User: The target is the universal stress protein UspA related nucleotide-binding protein from Lacticaseibacillus.

Target sequence: MEQEYKRLLVPVDGSQEADLAFQKALKVAVANHARMDILNVLDTKQFIGSYGGMISGDAIYQLTQDAQEYLEGLESRAKDEGVTDVHIHVRFGNPKNVISTDFPHEYKSDIIIIGATGLNAFERMLVGSVTEYVNRTAPCDVLIVKGAPKN

Starting minibinder: MKRKRIDLKKLKLIAIIDDEDGEVEEDDNLTFEDQFENFIKHPGQVTLDIDFTEQTVKAKKGGKTYVYKLQ

A model of the two together, with the target as the first chain:
Amino acid sequence: MEQEYKRLLVPVDGSQEADLAFQKALKVAVANHARMDILNVLDTKQFIGSYGGMISGDAIYQLTQDAQEYLEGLESRAKDEGVTDVHIHVRFGNPKNVISTDFPHEYKSDIIIIGATGLNAFERMLVGSVTEYVNRTAPCDVLIVKGAPKN
Amino acid sequence: MKRKRIDLKKLKLIAIIDDEDGEVEEDDNLTFEDQFENFIKHPGQVTLDIDFTEQTVKAKKGGKTYVYKLQ
């Protein structure tokens, strides 16, 4: 049996949509015996205050620690489900560019499994701006995972 | 499984990789803390990449990648 996907990129941001994408990615990774790269991009624009202020190095350190804790939880869940090759990453940058271009080129991702939307615009938004950009720009297959149907 | 937290003071520069020339000699003494301050001040000019599995941090600036590793 030949594997089709060997290196999965799974962008996450703590949202429910990202968690649903992660759950789908677990099934894909197990079925393909694939490496899973779980990536949390910390958006650089969120670190610049309304009037050009920059957050302190200590605050970025804390954000990095918080992201590591979140990602370690996902890593543990992946290993519990039978994914044996799991890597967790944080990057500071523009999520559109990092996910669509920088990371997959560097890590040779052959599929990106990503949630359709993020948080608050979810019910009337079909596809978030990061996901739309990634789908249009990525050098590999993109699997967009939709949220649960609304009642 | 729990990995060590990354401590900026424990990261040591182990390589400088020029995009055009490959690994080059260290001719500036940029600590990771210096790179972090550069990133905060100029976030569009410096990118930071943390790989928790390899316990490495990469700072990309000016066509060079500075690679740091937890000691």
């Amino acid at each position: 049996m030949e594997q089709e996907y060997k290196r999965l990129l799974v962008p996450v941001d703590g949202s429910q949509e990202a968690d649903l994408a992660f759950q789908k990615a677990l099934k894909v990774a197990v079925a393909n015996h694939a490496r899973m790269d779980i990536l949390n991009v910390l958006d650089t624009k969120q670190f610049i205050g309304s009037y050009g202020g920059m957050i302190s190095g200590d605050a970025i350190y804390q954000l990095t620690q918080d992201a590591q804790e979140y990602l370690e939880g996902l890593e543990s869940r992946a290993k519990d489900e039978g994914v044996t090759d799991v890597h967790i990453h944080v990057r500071f940058g523009n999520p559109k560019n990092v996910i669509s271009t920088d990371f997959p080129h560097e890590y040779k991702s052959d599929i990106i499994i990503i949630g359709a939307t993020g948080l608050n615009a979810f019910e009337r938004m079909l596809v978030g701006s990061v996901t739309e950009y990634v789908n249009r720009t990525a050098p590999c297959d993109v699997l967009i995972v939709k949220g649960a149907p609304k009642n | 499984m729990k990995r060590k937290r990354i401590d900026l003071k424990k990261l040591k520069l182990i390589a400088i990789i020029d995009d055009e020339d490959g690994e080059v000699e260290e001719d500036d003494n940029l600590t990771f803390e210096d790179q972090f301050e550069n990133f905060i001040k100029h976030p569009g000019q410096v990118t930071l990449d943390i790989d928790f599995t390899e316990q490495t941090v990469k700072a990309k600036k000016g066509g060079k990648t500075y690679v740091y590793k937890l000691q």

Model: All structures and binding outcomes here are predictions from scoring modelled interfaces, not measurements.

User: What does R5K/N38I do to the starting binder?

Model: Computed binding goes up, and this becomes the working design. Like the arginine before it, the binder's loop residue Lys5 rests against target Gln65, but it adds a salt bridge to Glu69. Helical position 38 has no steady target contact before or after. The new charge pair may explain the gain, though neither substitution is tested alone.

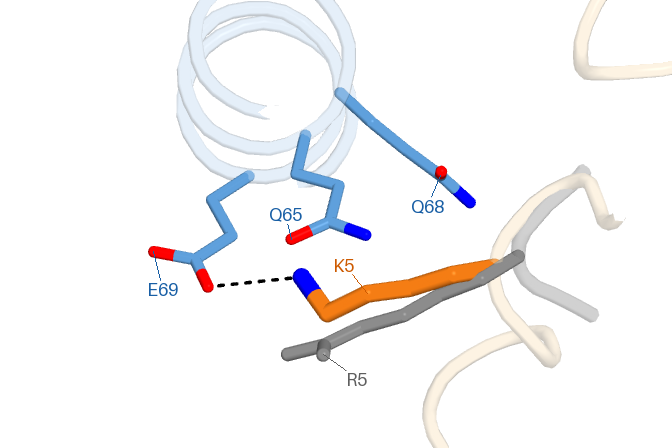
R5K near target Gln65, Gln68 and Glu69, with the old side chain gray, the new one orange and target residues blue. Dashes in these pictures mark polar contacts in a single prediction; the text goes by what most predictions agree on, which may be fewer bonds.

User: What about I40M/L48Y?

Model: The design ranks lower, so both are dropped. In the working design, the binder's helical Ile40 touches target Gly57, and its strand residue Leu48 pairs backbones with target Phe92. The variant cannot be placed reliably, leaving the cause unclear.

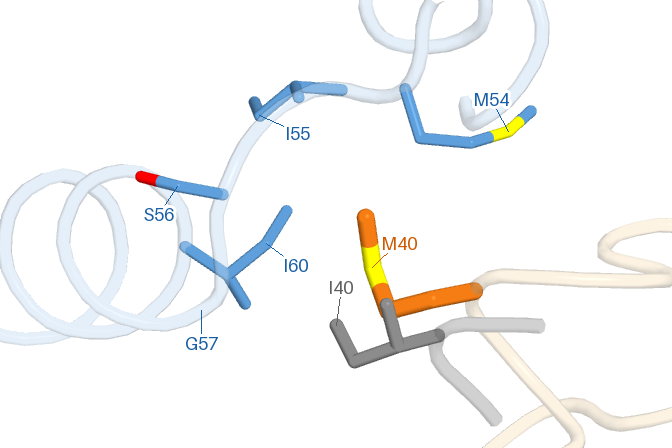
I40M with target Met54, Ile55, Ser56, Gly57 and Ile60.

User: And F52W?

Model: It is expected to be a weaker binder, and Phe52 stays. This binder loop residue nestles among target Thr64, Gln68, Leu71, Ile88, His89 and Val90, with a backbone hydrogen bond to Ile88. Tryptophan yields no dependable model, perhaps because its double ring is too large for that pocket.

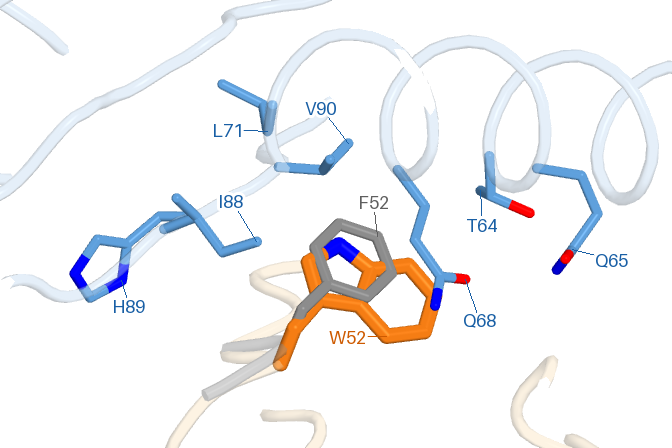
F52W among target Thr64, Gln65, Gln68, Leu71, Ile88, His89 and Val90.

User: How does L48F/F52Y fare?

Model: It is inferior by the score and is set aside. The binding arrangement is uncertain, so neither the pairing with target Phe92 nor the pocket contacts can be traced. Tyrosine's hydroxyl could be awkward beside target Leu71 and Val90, but the new ring at binder position 48 might also contribute.

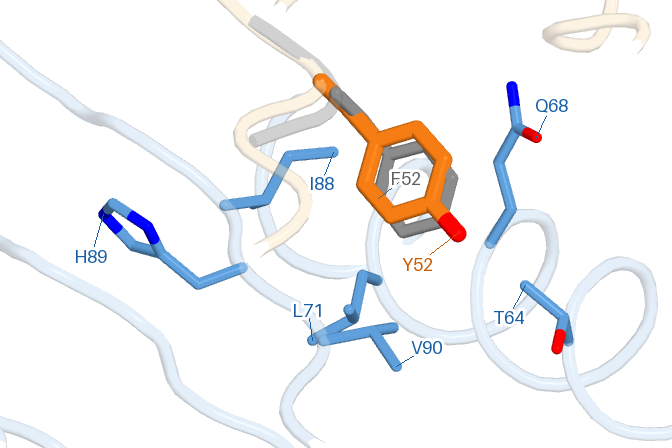
F52Y among target Thr64, Gln68, Leu71, Ile88, His89 and Val90.

User: What happens with R3Q/L8M?

Model: Computed binding goes down, and neither is kept. The binder's loop residue Arg3 forms salt bridges with target Glu72 and Glu75, despite lying near Lys79, whereas neutral Gln3 finds no steady partner. Met8 lies against target Tyr61 just as leucine does. The lost charge pairs are the likelier cause, although binder Lys5 also leaves target Gln65.

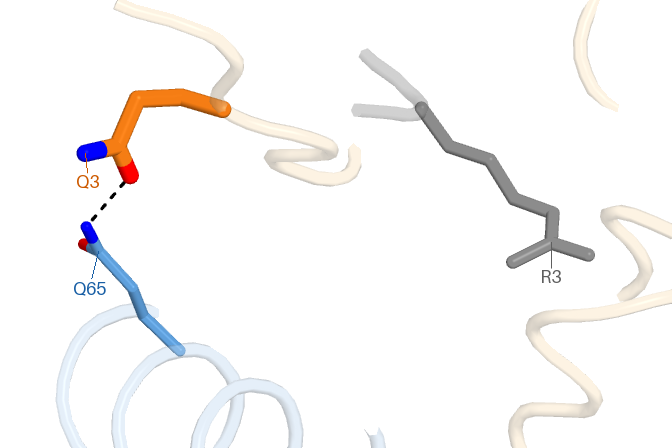
R3Q near target Gln65, with the old binder laid onto the new pose.

User: What about D49G?

Model: This design ranks higher and becomes the working design. Asp49, on the binder's pairing strand, makes a salt bridge with target Arg91 but sits near the like charge of Glu106. Glycine only grazes target Val90 and Arg91. Relief of repulsion may outweigh the lost bridge, though binder Lys60 also loses its own bridge to Glu106, along with its unfavorable closeness to Arg91.

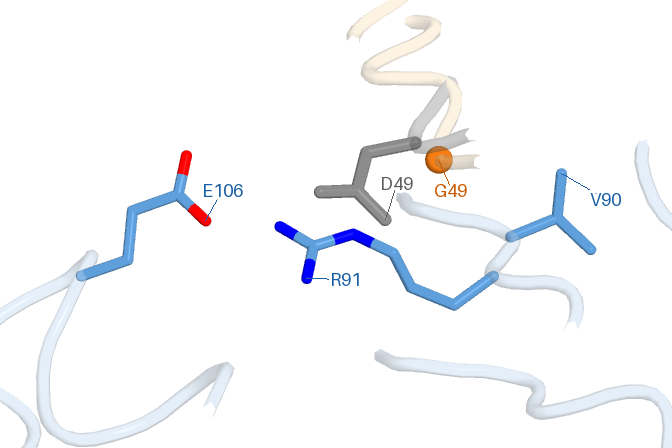
D49G beside target Val90, Arg91 and Glu106.

User: And L48Y on its own?

Model: The score is about level, so leucine stays. Either binder residue lies against target Phe92 and hydrogen-bonds to its backbone, an interaction that needs no particular side chain. This casts suspicion on I40M in the earlier pair, though the working design has changed since.

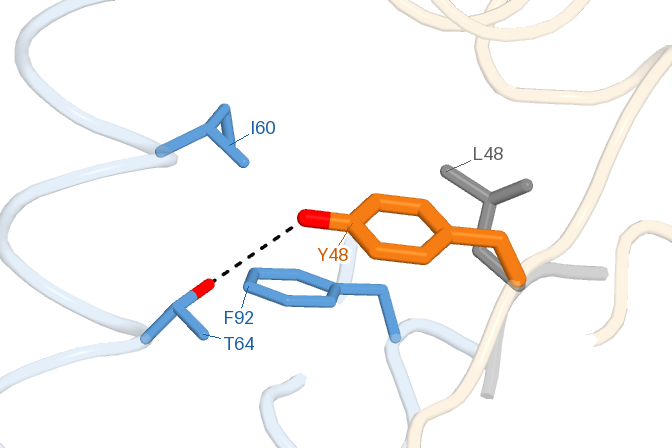
L48Y with target Ile60, Thr64 and Phe92.

User: What does F39L do?

Model: Computed binding hardly moves, and Phe39 is retained. From the binder's helix, leucine reaches the same target residues, Thr44 and Phe92, suggesting that this patch does not require an aromatic ring.

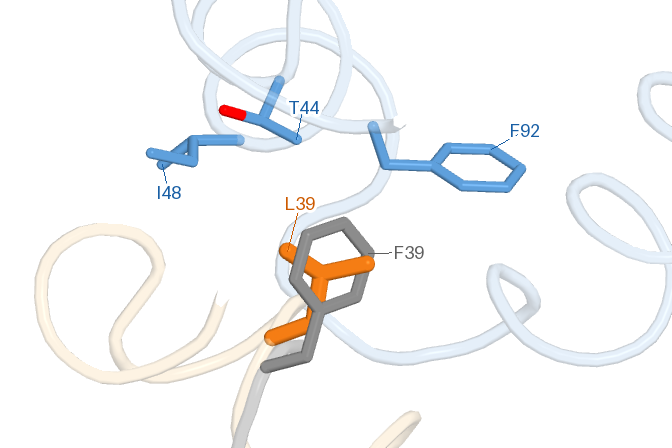
F39L with target Thr44, Ile48 and Phe92.

User: How about F52V/G62K?

Model: It ranks about the same and is not carried forward. The smaller binder Val52 keeps target Gln68, Ile88 and His89, plus the backbone bond, but no longer reaches Thr64, Leu71 or Val90. Loop position 62 has no steady target contact either way. Binder Ile6 gains hydrogen bonds involving target Gln65 and Gln68, which might compensate for the emptier pocket.

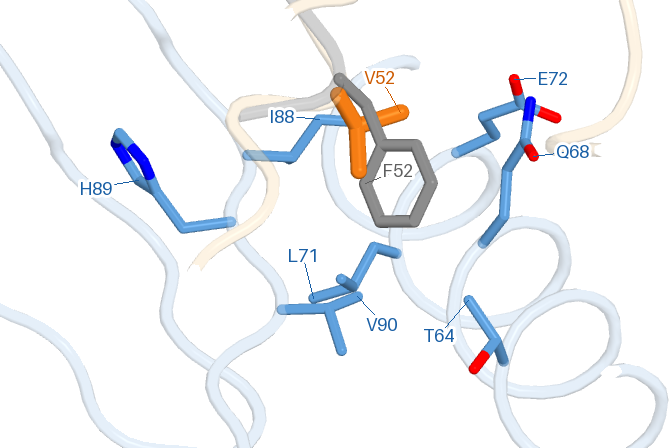
F52V with target Thr64, Gln68, Leu71, Glu72, Ile88, His89 and Val90.

User: And T47I/D51W?

Model: This is expected to be a much weaker binder, so both are discarded. On the binder's pairing strand, Thr47 only brushes target Phe92, while Asp51 rests on His89. No trustworthy placement emerges for the variant. Bulky tryptophan might disrupt the strand pairing, but its effect cannot be separated from the isoleucine's.

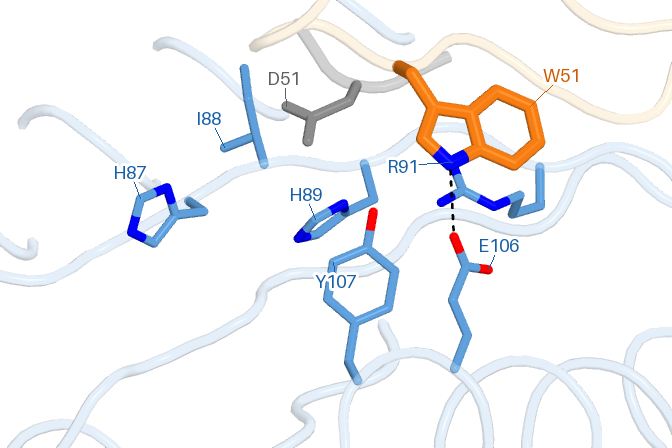
D51W with target His87, Ile88, His89, Arg91, Glu106 and Tyr107.

User: What comes of F36N?

Model: The ranking is essentially unchanged, and Phe36 remains. Its ring, on the binder's helix, covers target Gly57 and Ile60, which small, polar asparagine scarcely reaches. That packing may contribute little, or a regained contact between binder Leu8 and target Tyr61 may offset the loss.

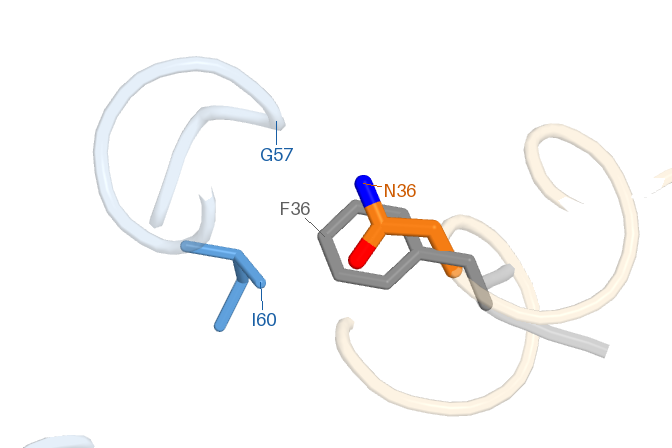
F36N facing target Gly57 and Ile60.

User: And F39M?

Model: Computed binding holds roughly steady, so the working design stands. Binder Met39 keeps target Phe92 but loses Thr44. Together with the leucine result, this suggests that several hydrophobic shapes serve here.

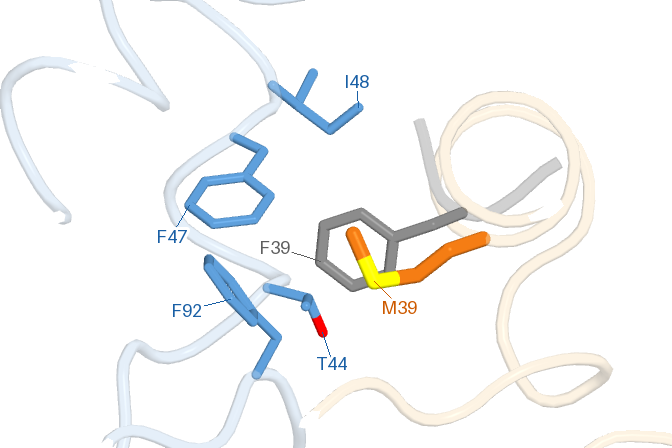
F39M with target Thr44, Phe47, Ile48 and Phe92.

User: What about I40L?

Model: It is superior by the score and becomes the working design. Binder Ile40, which by now leans on target Ile48, gives way to a leucine touching Ile55 and Gly57. Branching farther from the backbone may suit both this surface and the binder's helix. Binder Pro43 takes over the contact with target Ile48, and binder Lys58 settles against target Glu106.

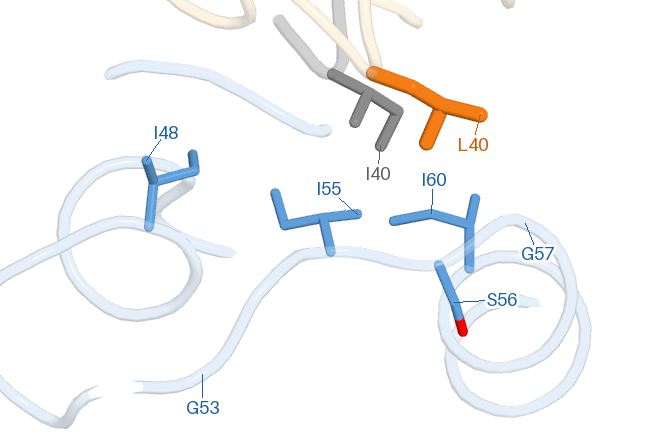
I40L with target Ile48, Gly53, Ile55, Ser56, Gly57 and Ile60.

User: What does A15K/G44D do?

Model: Computed binding goes up, and both enter the working design. Neither binder position, 15 in a strand or 44 in a loop, touches the target steadily before or after, so the contacts do not explain the gain.

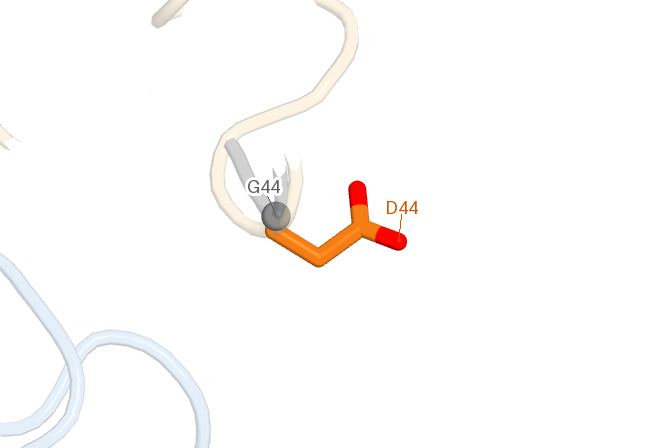
G44D, with no target residue close enough to be drawn.

User: How does T47K/F52L compare?

Model: It ranks lower and is not adopted. Binder Lys47 makes a salt bridge with target Asp102, where threonine merely skims nearby residues. Binder Leu52 retains target Gln68, Leu71 and Ile88 but gives up Thr64, His89 and Val90. Whatever the bridge adds, it is not enough in this pair.

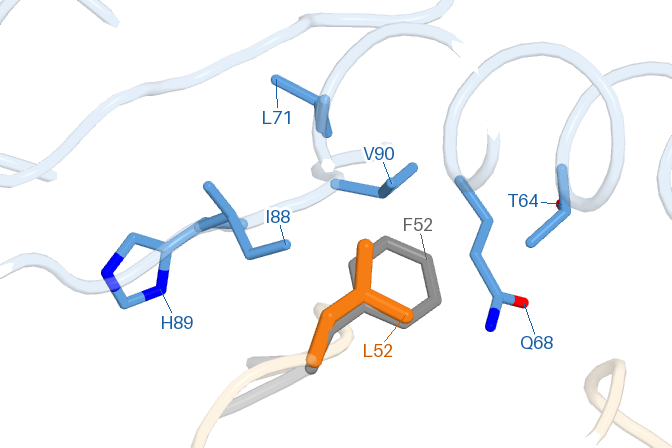
F52L from T47K/F52L, among target Thr64, Gln68, Leu71, Ile88, His89 and Val90.

User: And D27N/F52L?

Model: Computed binding goes down, leaving the working design as it is. Binder loop position 27 has no steady target contact in either form, while Leu52 loses the same pocket contacts as before. The binder's helix also loses contacts with target Ile55 and Ile60. Leucine is the common suspect in both pairs, but small size alone cannot explain them, since the valine design holds level.

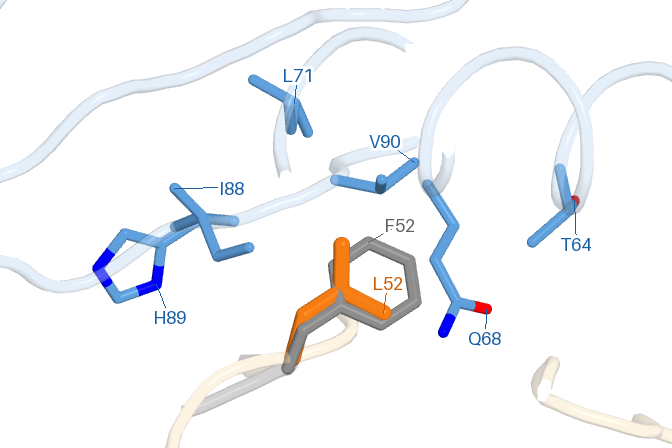
F52L from D27N/F52L, among target Thr64, Gln68, Leu71, Ile88, His89 and Val90.

User: Which design is best overall?

Model: The one carrying R5K/A15K/N38I/I40L/G44D/D49G. It ranks far higher than the start, and its interface is predicted with confidence.

Final sequence: MKRKKIDLKKLKLIKIIDDEDGEVEEDDNLTFEDQFEIFLKHPDQVTLGIDFTEQTVKAKKGGKTYVYKLQ

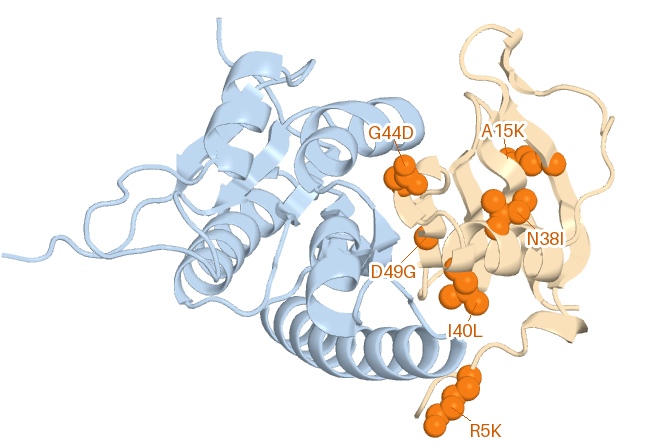
The final complex, target pale blue and binder pale orange, with side chains that differ from the start as orange spheres.

User: What does this target want from a binder?

Model: The predictions favor backbone pairing of binder Leu48, Ile50 and Phe52 with target Phe92, Val90 and Ile88. Phenylalanine is the safest pocket residue at binder position 52: tryptophan ranks lower, as do pairs containing tyrosine or leucine, while the valine pair only ties. Position 48 accepts leucine or tyrosine, and glycine is preferred to aspartate at 49, near target Glu106.

On the binder's helix, they favor leucine at 40, against target Ile55 and Gly57. Position 39 accepts several hydrophobic side chains, and 36 tolerates even asparagine.

Around the edges, positive binder residues meet the target's acids: Arg3 with Glu72 and Glu75, Lys58 with Glu106, and Lys60 with Asp102. The predictions argue against neutralizing Arg3 or adding bulk at 47 and 51 together, though both warnings rest on paired substitutions.